Interviewer: A lone tyrosine is the only aromatic residue at this site on a winged helix-turn-helix domain-containing protein from Eubacteriales. The binder is an antibody Fv.

Target: MLNNNDYIILSSVRDKDNNLGLCKARGMTIDSLVDKSKLSTSTVRRSIKKLLDREFIDYGVRQINKNTFYVTEKGLMELKSVSKIIKIKGDNL

Starting design: VH: QVQLQQPGAEVVKPGASVRLSCKASGYTFTSFLINWVKQRPGQGLEWIGNIYPGDGGTNHNEKFKSKATLTADTSSSTAYMQLSSLTSDDSAVYYCARSLLVLTPFDYWGQGTTLTVSS VL: DVQMTQSPASLSVSVGETVTITCRASENVYEPVAWYQQKQGKSPQLLVYAADFLAAGVPSRFSGSGSGTQYSLKINSLQSEDFGSYYCQHGLILPYTFGSGTKLEIK

Predicted complex (target, then binder):
Amino acid sequence: MLNNNDYIILSSVRDKDNNLGLCKARGMTIDSLVDKSKLSTSTVRRSIKKLLDREFIDYGVRQINKNTFYVTEKGLMELKSVSKIIKIKGDNL
Amino acid sequence: QVQLQQPGAEVVKPGASVRLSCKASGYTFTSFLINWVKQRPGQGLEWIGNIYPGDGGTNHNEKFKSKATLTADTSSSTAYMQLSSLTSDDSAVYYCARSLLVLTPFDYWGQGTTLTVSS
Amino acid sequence: DVQMTQSPASLSVSVGETVTITCRASENVYEPVAWYQQKQGKSPQLLVYAADFLAAGVPSRFSGSGSGTQYSLKINSLQSEDFGSYYCQHGLILPYTFGSGTKLEIK
Repeated sequence: MLNNNDYIILSSVRDKDNNLGLCKARGMTIDSLVDKSKLSTSTVRRSIKKLLDREFIDYGVRQINKNTFYVTEKGLMELKSVSKIIKIKGDNL
Repeated sequence: QVQLQQPGAEVVKPGASVRLSCKASGYTFTSFLINWVKQRPGQGLEWIGNIYPGDGGTNHNEKFKSKATLTADTSSSTAYMQLSSLTSDDSAVYYCARSLLVLTPFDYWGQGTTLTVSS
Repeated sequence: DVQMTQSPASLSVSVGETVTITCRASENVYEPVAWYQQKQGKSPQLLVYAADFLAAGVPSRFSGSGSGTQYSLKINSLQSEDFGSYYCQHGLILPYTFGSGTKLEIK
């Protein structure tokens, strides 16, 4: 299961219009994700690896020698699905 | 029954610090975030930040990053918010509220602590 | 930061009426939107989450809807216990922000 930093980073992948970055042409670099998420570079890199492994993000069009990342349809479905899980075993609701 | 217990009132002097508490019961304290929310009289709600007691990780609204320090004591299942350099603008009701993850709503709220900053 | 523009700011209505409260986000928030009810002198309580899911124990006369930047809370056949303040909240991006609130009063 992803942790809160992973979800912060996944939801921070935005395009130039500040919409969730759902297309390859509008991916974000790691530097931009660090700025957007307010998390450390090492935290962002670790989360990017997890998100790639789970196919929630993928590589976008490169920005002059820098990889970019965008949110896949699978990643969007994960964000929507997780937002509906408000309790765990033992809750009365 | 999930409960978040907060003291009803605190009165403090300008320039001082205060530590507000939020004692959790009825669920696994380390598995949920505790969020802090400010409400000034007759006004809306402002998110201050949260803490994940499982690892002590925090997130802050930038507006409150220098004002509020968030901690948790897992042995007593209690979250704390310390507010520093108090002014009259800090007079408000402060709520704690739990959520499962950063993407999920605040499903249980404490009763709130009314903080009054006066000389 | 995402701005949540909530309308109306207040309503004066009778028991039995149907009301709709709206919340417009300054950017797409992709449906993690919650609605809270706050009765006078009490803490907020969750009504709706993920735009249209009803929290446990909430009467079915409450419903949420919306996507993108537009979200609504509807109360059918308003009851006397429904008077109070209502707030929307987005939950996808930090910092979370709330709408300015809608005060629902008995006429």

How do they meet?

Designer: That tyrosine, Y7, lies against H:L103 in CDR-H3, a loop that also reaches I85, I86 and I88. The light chain covers S11, R14, L20, S83 and K84. H: and L: mark heavy and light chains, numbered sequentially; target residues have no prefix. Every structure and binding effect here is a prediction, presumably reasonable but unmeasured.

Interviewer: What do H:V102→L, H:L103→F and L:Y30→E do?

Designer: They are predicted to be very harmful. Originally H:V102 rests on N4 and I8, H:L103 on Y7, L79, V82 and S83, and L:Y30 hydrogen-bonds to L20's backbone. The variant has no reliable placement, perhaps because larger side chains crowd the helices.

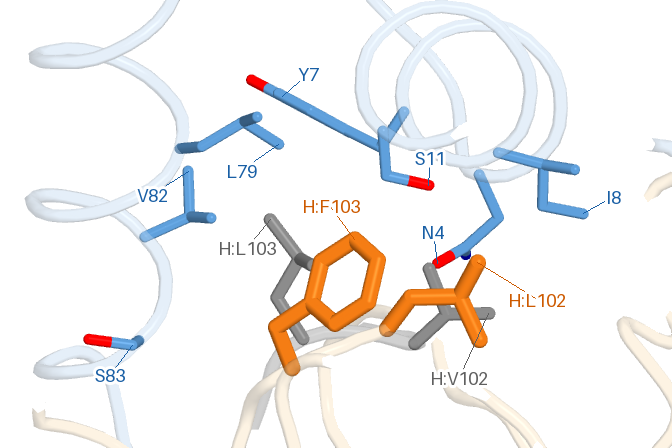
H:L103→F and H:V102→L near Y7, I8 and L79, with old side chains gray, new ones orange and target residues blue. Here and below, any dashes link polar atoms that lie close in one sampled model; a bond that most other predictions lack is treated as absent in the text.

Interviewer: And H:G57→N, L:P32→Q, L:G91→L and L:I93→T?

Designer: This variant is far superior by the score and becomes the best design so far. In CDR-L1, L:Q32 hydrogen-bonds to S83, which proline's side chain cannot do. In CDR-L3, L:T93 trades packing on R14 for hydrogen bonds to S11. H:N57 grazes N5, and position L:91 stays off the target. Pairing polar groups with the serines plausibly helps, although H:R98 loses its salt bridge to D91.

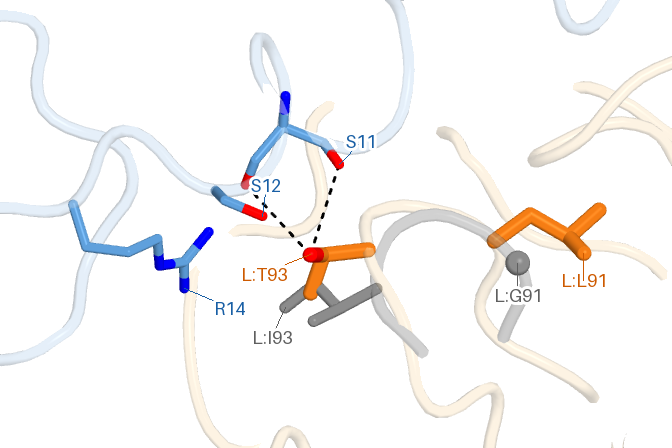
L:I93→T and L:G91→L near S11, S12 and R14.

Interviewer: What about H:T28→L, H:F32→L and L:Y49→W?

Designer: Expect a much weaker binder. Neither CDR-H1 position holds a steady contact before or after, while framework L:W49 keeps K84 and I86 and adds S83. These contacts leave the drop unexplained.

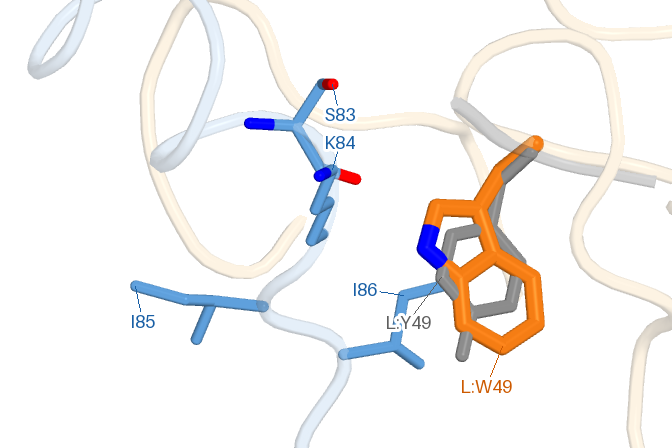
L:Y49→W beside S83, K84 and I86.

Interviewer: How do H:Y27→E, H:Y52→R and H:D107→Q fare?

Designer: By the score, they are far inferior. H:Y27 has no steady contact, but its replacement puts a negative charge near D91, probably causing repulsion. H:R52 only brushes N4, as the tyrosine does, and H:Q107 skims I86. L:T93 also loses a hydrogen bond to S11.

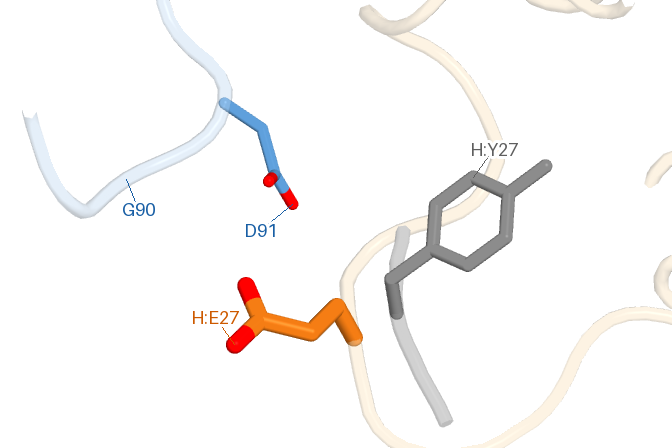
H:Y27→E near G90 and D91.

Interviewer: Suppose we take H:L101→N, L:L92→I and L:T93→L?

Designer: That is expected to be a stronger binder, and it is now the best design so far. L:I92 turns glancing contacts into a backbone hydrogen bond with S11 and packing on L79. L:L93 gives up threonine's hydrogen bonds to lie against S12, R14 and K36, where long side chains offer carbon surface. H:N101 loosens its hold on V82. Elsewhere, H:N57 bonds to N5 and H:R98 regains D91. No single mutation can be credited.

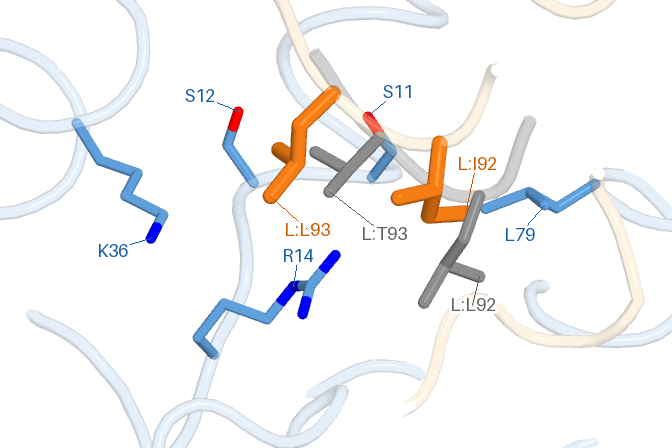
L:T93→L and L:L92→I among S11, S12, R14, K36 and L79.

Interviewer: What comes of H:N57→K, L:F53→D and L:I92→W?

Designer: The predicted effect is harmful. L:D53 replaces packing on K84 with a salt bridge, and L:W92 spreads over S11, R14, L20 and L79. However, the hydrogen bonds from H:57 to N5 and L:92 to S11 disappear, which may outweigh those gains.

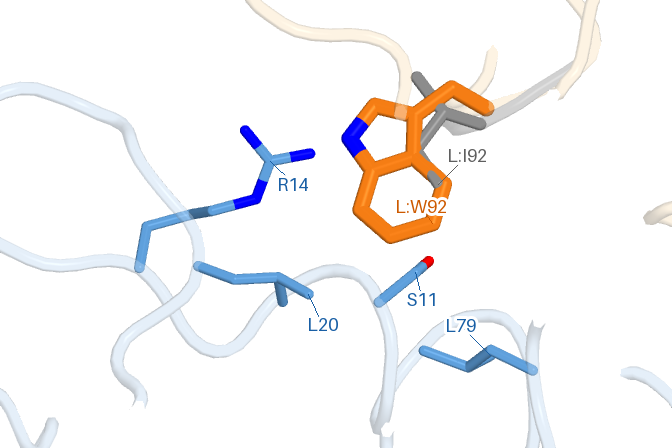
L:I92→W against S11, R14, L20 and L79.

Interviewer: And H:N101→L, L:Y30→E and L:L93→I?

Designer: The variant is inferior by the score. H:L101 recovers V82, and L:E30 forms a salt bridge with K80, but the tyrosine's grip on L20 is gone. L:I93 touches S11 and R14, leaving S12 and K36. An exposed charge pair may be poor compensation.

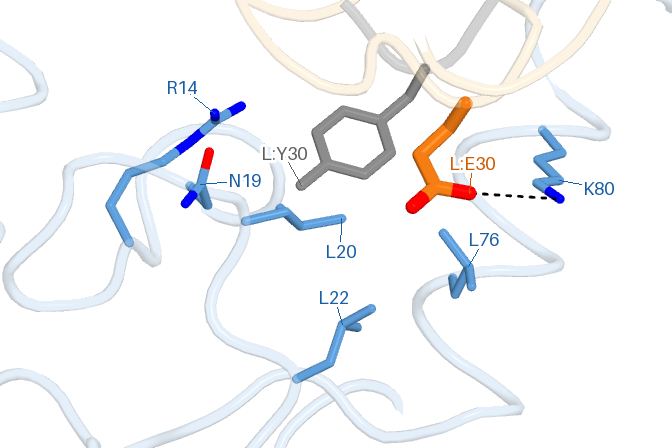
L:Y30→E near L20, L76 and K80.

Interviewer: How about H:F32→A, L:Y30→I, L:F53→N and L:I92→F?

Designer: Weaker binding is expected. Alanine scarcely reaches I88, where H:F32 covers K87, I88 and D91, and L:N53 hardly meets K84. L:I30 leaves L20 for L76 and L79, while L:F92 keeps the S11 bond but loses L79. Removing three contacting rings likely sacrifices useful surface.

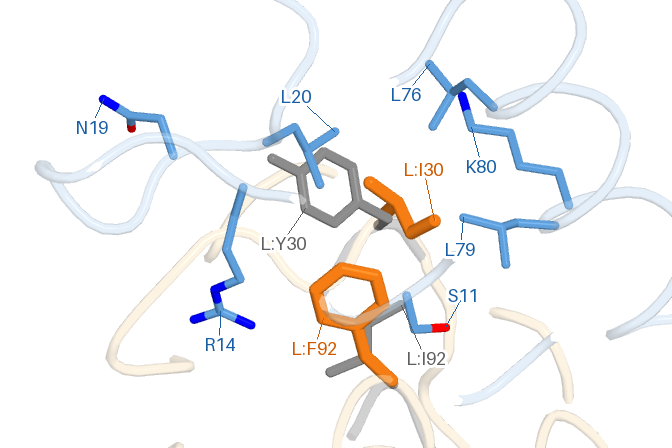
L:Y30→I and L:I92→F near S11, L20, L76 and L79.

Interviewer: What happens with H:N57→R, H:L100→I, H:N101→P and L:Y49→L?

Designer: They are predicted to do great harm. The original residues bond to N5 and cover K84 through I88, but the variant finds no trustworthy pose. Proline might distort CDR-H3, though any of the mutations could contribute.

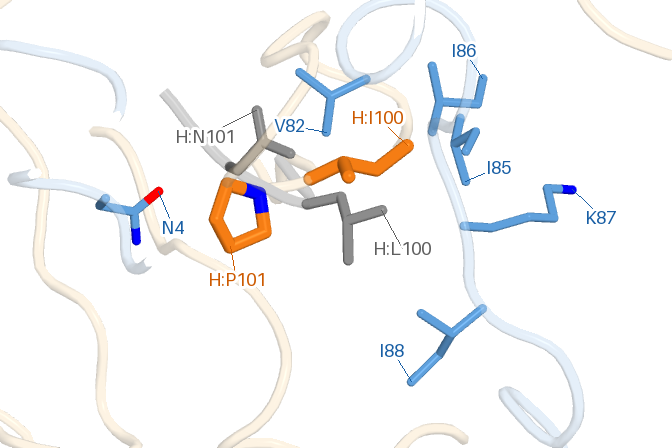
H:L100→I and H:N101→P, laid onto the earlier design's pose, near N4, V82 and I85 through I88.

Interviewer: And H:G26→R, H:R98→N and L:E27→G?

Designer: This should be a weaker binder, by prediction. H:N98 loses the salt bridge to D91, and L:G27 loses both a salt bridge to R14 and a hydrogen bond to N18. H:R26, like the glycine, only skirts D91 and N92, so it seems to replace neither charge pair.

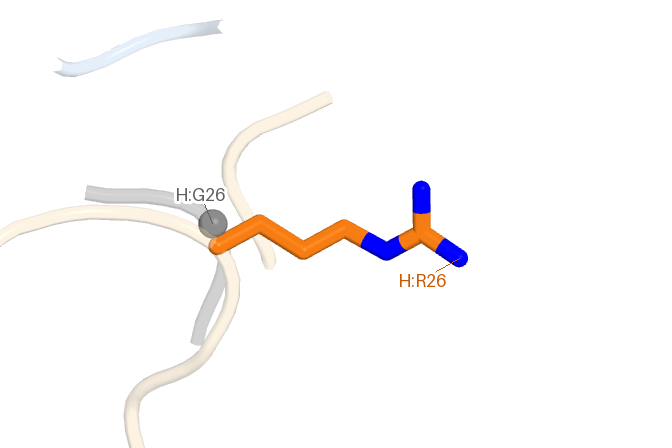
H:G26→R, with no target residue close enough to be drawn.

Interviewer: Where do H:L33→M, H:L100→V and H:V102→A lead?

Designer: To a far inferior variant by the score. H:M33 and H:A102 retain their predecessors' contacts, but H:V100 keeps only I85 and I86, dropping K87 and I88. H:L103 also slips off L79 and S83. The smaller side chains probably leave CDR-H3 fitting loosely.

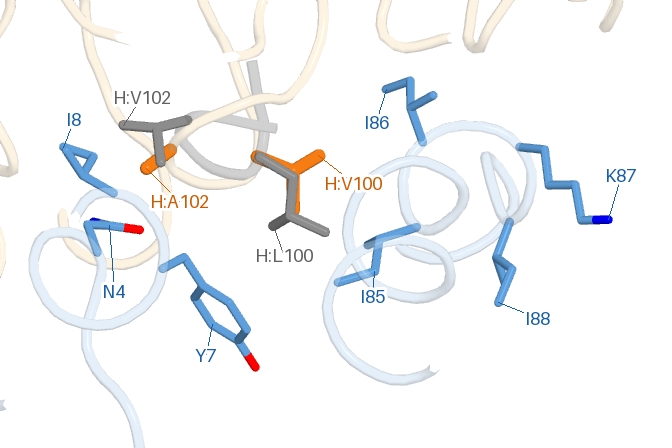
H:L100→V and H:V102→A near N4, I8 and I85 through I88.

Interviewer: What of H:S31→P, H:Y52→N and H:L100→I?

Designer: A much weaker binder is expected. H:P31 loses a faint touch on I88, H:N52 still brushes N4, and H:I100 keeps all of leucine's partners. The cause is unclear, although H:F32 leaves K87 and D91, and H:N57 loses its bond to N5.

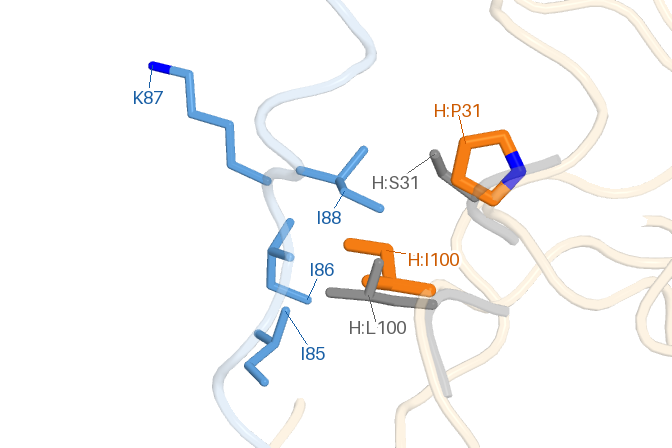
H:L100→I and H:S31→P beside I85 through I88.

Interviewer: And H:L103→F, H:Y108→W, L:Y30→F and L:Y49→R?

Designer: The combination is predicted to be severely harmful. Its placement is too uncertain to read contacts. Phenylalanine may not fit H:L103's place against Y7, L:F30 lacks tyrosine's hydroxyl, and L:R49 would bring positive charge toward K84. H:Y108 has no steady contact to lose.

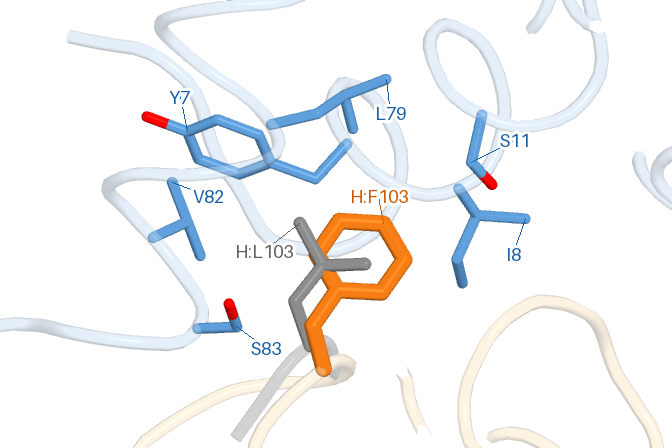
H:L103→F near Y7, L79, V82 and S83.

Interviewer: How do H:S31→V, H:V102→L, H:P105→F and L:I92→Y turn out?

Designer: Far inferior by the score, with no dependable pose. Larger residues replace those meeting N4 and I8, I86, and S11 and L79, so crowding is plausible. H:S31 is only marginally in contact.

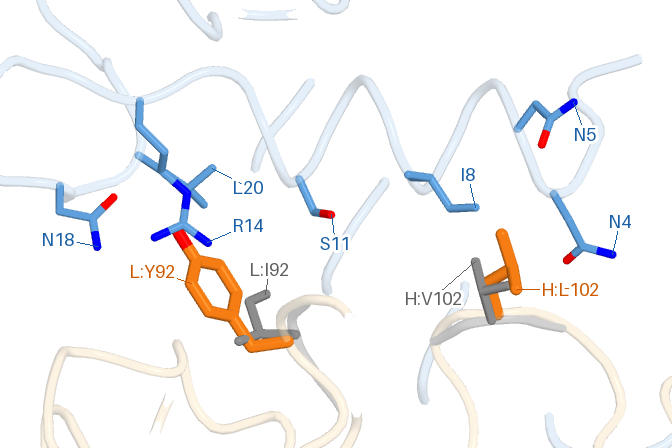
H:V102→L and L:I92→Y, laid onto the earlier design's pose, near N4, I8, S11 and R14.

Interviewer: What about H:G26→L, H:P105→H, L:Y49→D and L:L94→W?

Designer: Binding is expected to be much weaker. H:P105 and L:Y49 normally flank I86, L:L94 rests on I8, and H:G26 is peripheral. The variant docks nowhere convincingly, perhaps because polar groups suit I86 poorly or tryptophan crowds I8.

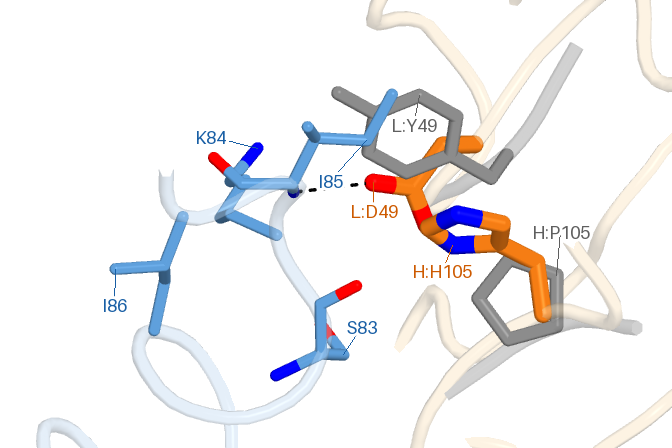
L:Y49→D and H:P105→H near S83, K84 and I86.

Interviewer: Which design is best overall?

Designer: The one carrying H:G57→N, H:L101→N, L:P32→Q, L:G91→L, L:L92→I and L:I93→L. It is far superior to the start by the score, with a confidently predicted interface.

Final design: VH: QVQLQQPGAEVVKPGASVRLSCKASGYTFTSFLINWVKQRPGQGLEWIGNIYPGDGNTNHNEKFKSKATLTADTSSSTAYMQLSSLTSDDSAVYYCARSLNVLTPFDYWGQGTTLTVSS VL: DVQMTQSPASLSVSVGETVTITCRASENVYEQVAWYQQKQGKSPQLLVYAADFLAAGVPSRFSGSGSGTQYSLKINSLQSEDFGSYYCQHLILLPYTFGSGTKLEIK

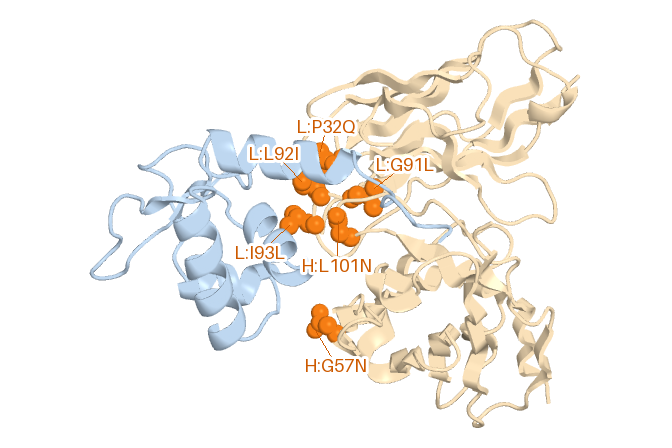
The whole final complex, with the target pale blue, the binder pale orange and side chains that differ from the start as orange spheres.

Interviewer: So what does this target want?

Designer: The predictions favor moderately sized nonpolar side chains at the center: H:L100 along I85 through I88, H:V102 and L:L94 on I8, H:L103 on Y7, H:P105 on I86, L:I92 on L79, and L:L93 against R14 and K36. Around them, they favor aromatics, with H:F32 on K87 and I88, L:Y30 on L20, and L:Y49 and L:F53 on K84. Amides at L:32 and H:57 pair with S83 and N5, while H:R98 and L:E27 complement D91 and R14.

Mutations always come in groups, so individual blame is uncertain. Still, the predictions argue against enlarging H:V102 or H:L103, shortening or reshaping H:L100, putting aromatics at L:92, replacing L:Y30 or L:Y49, and bringing negative charge near D91.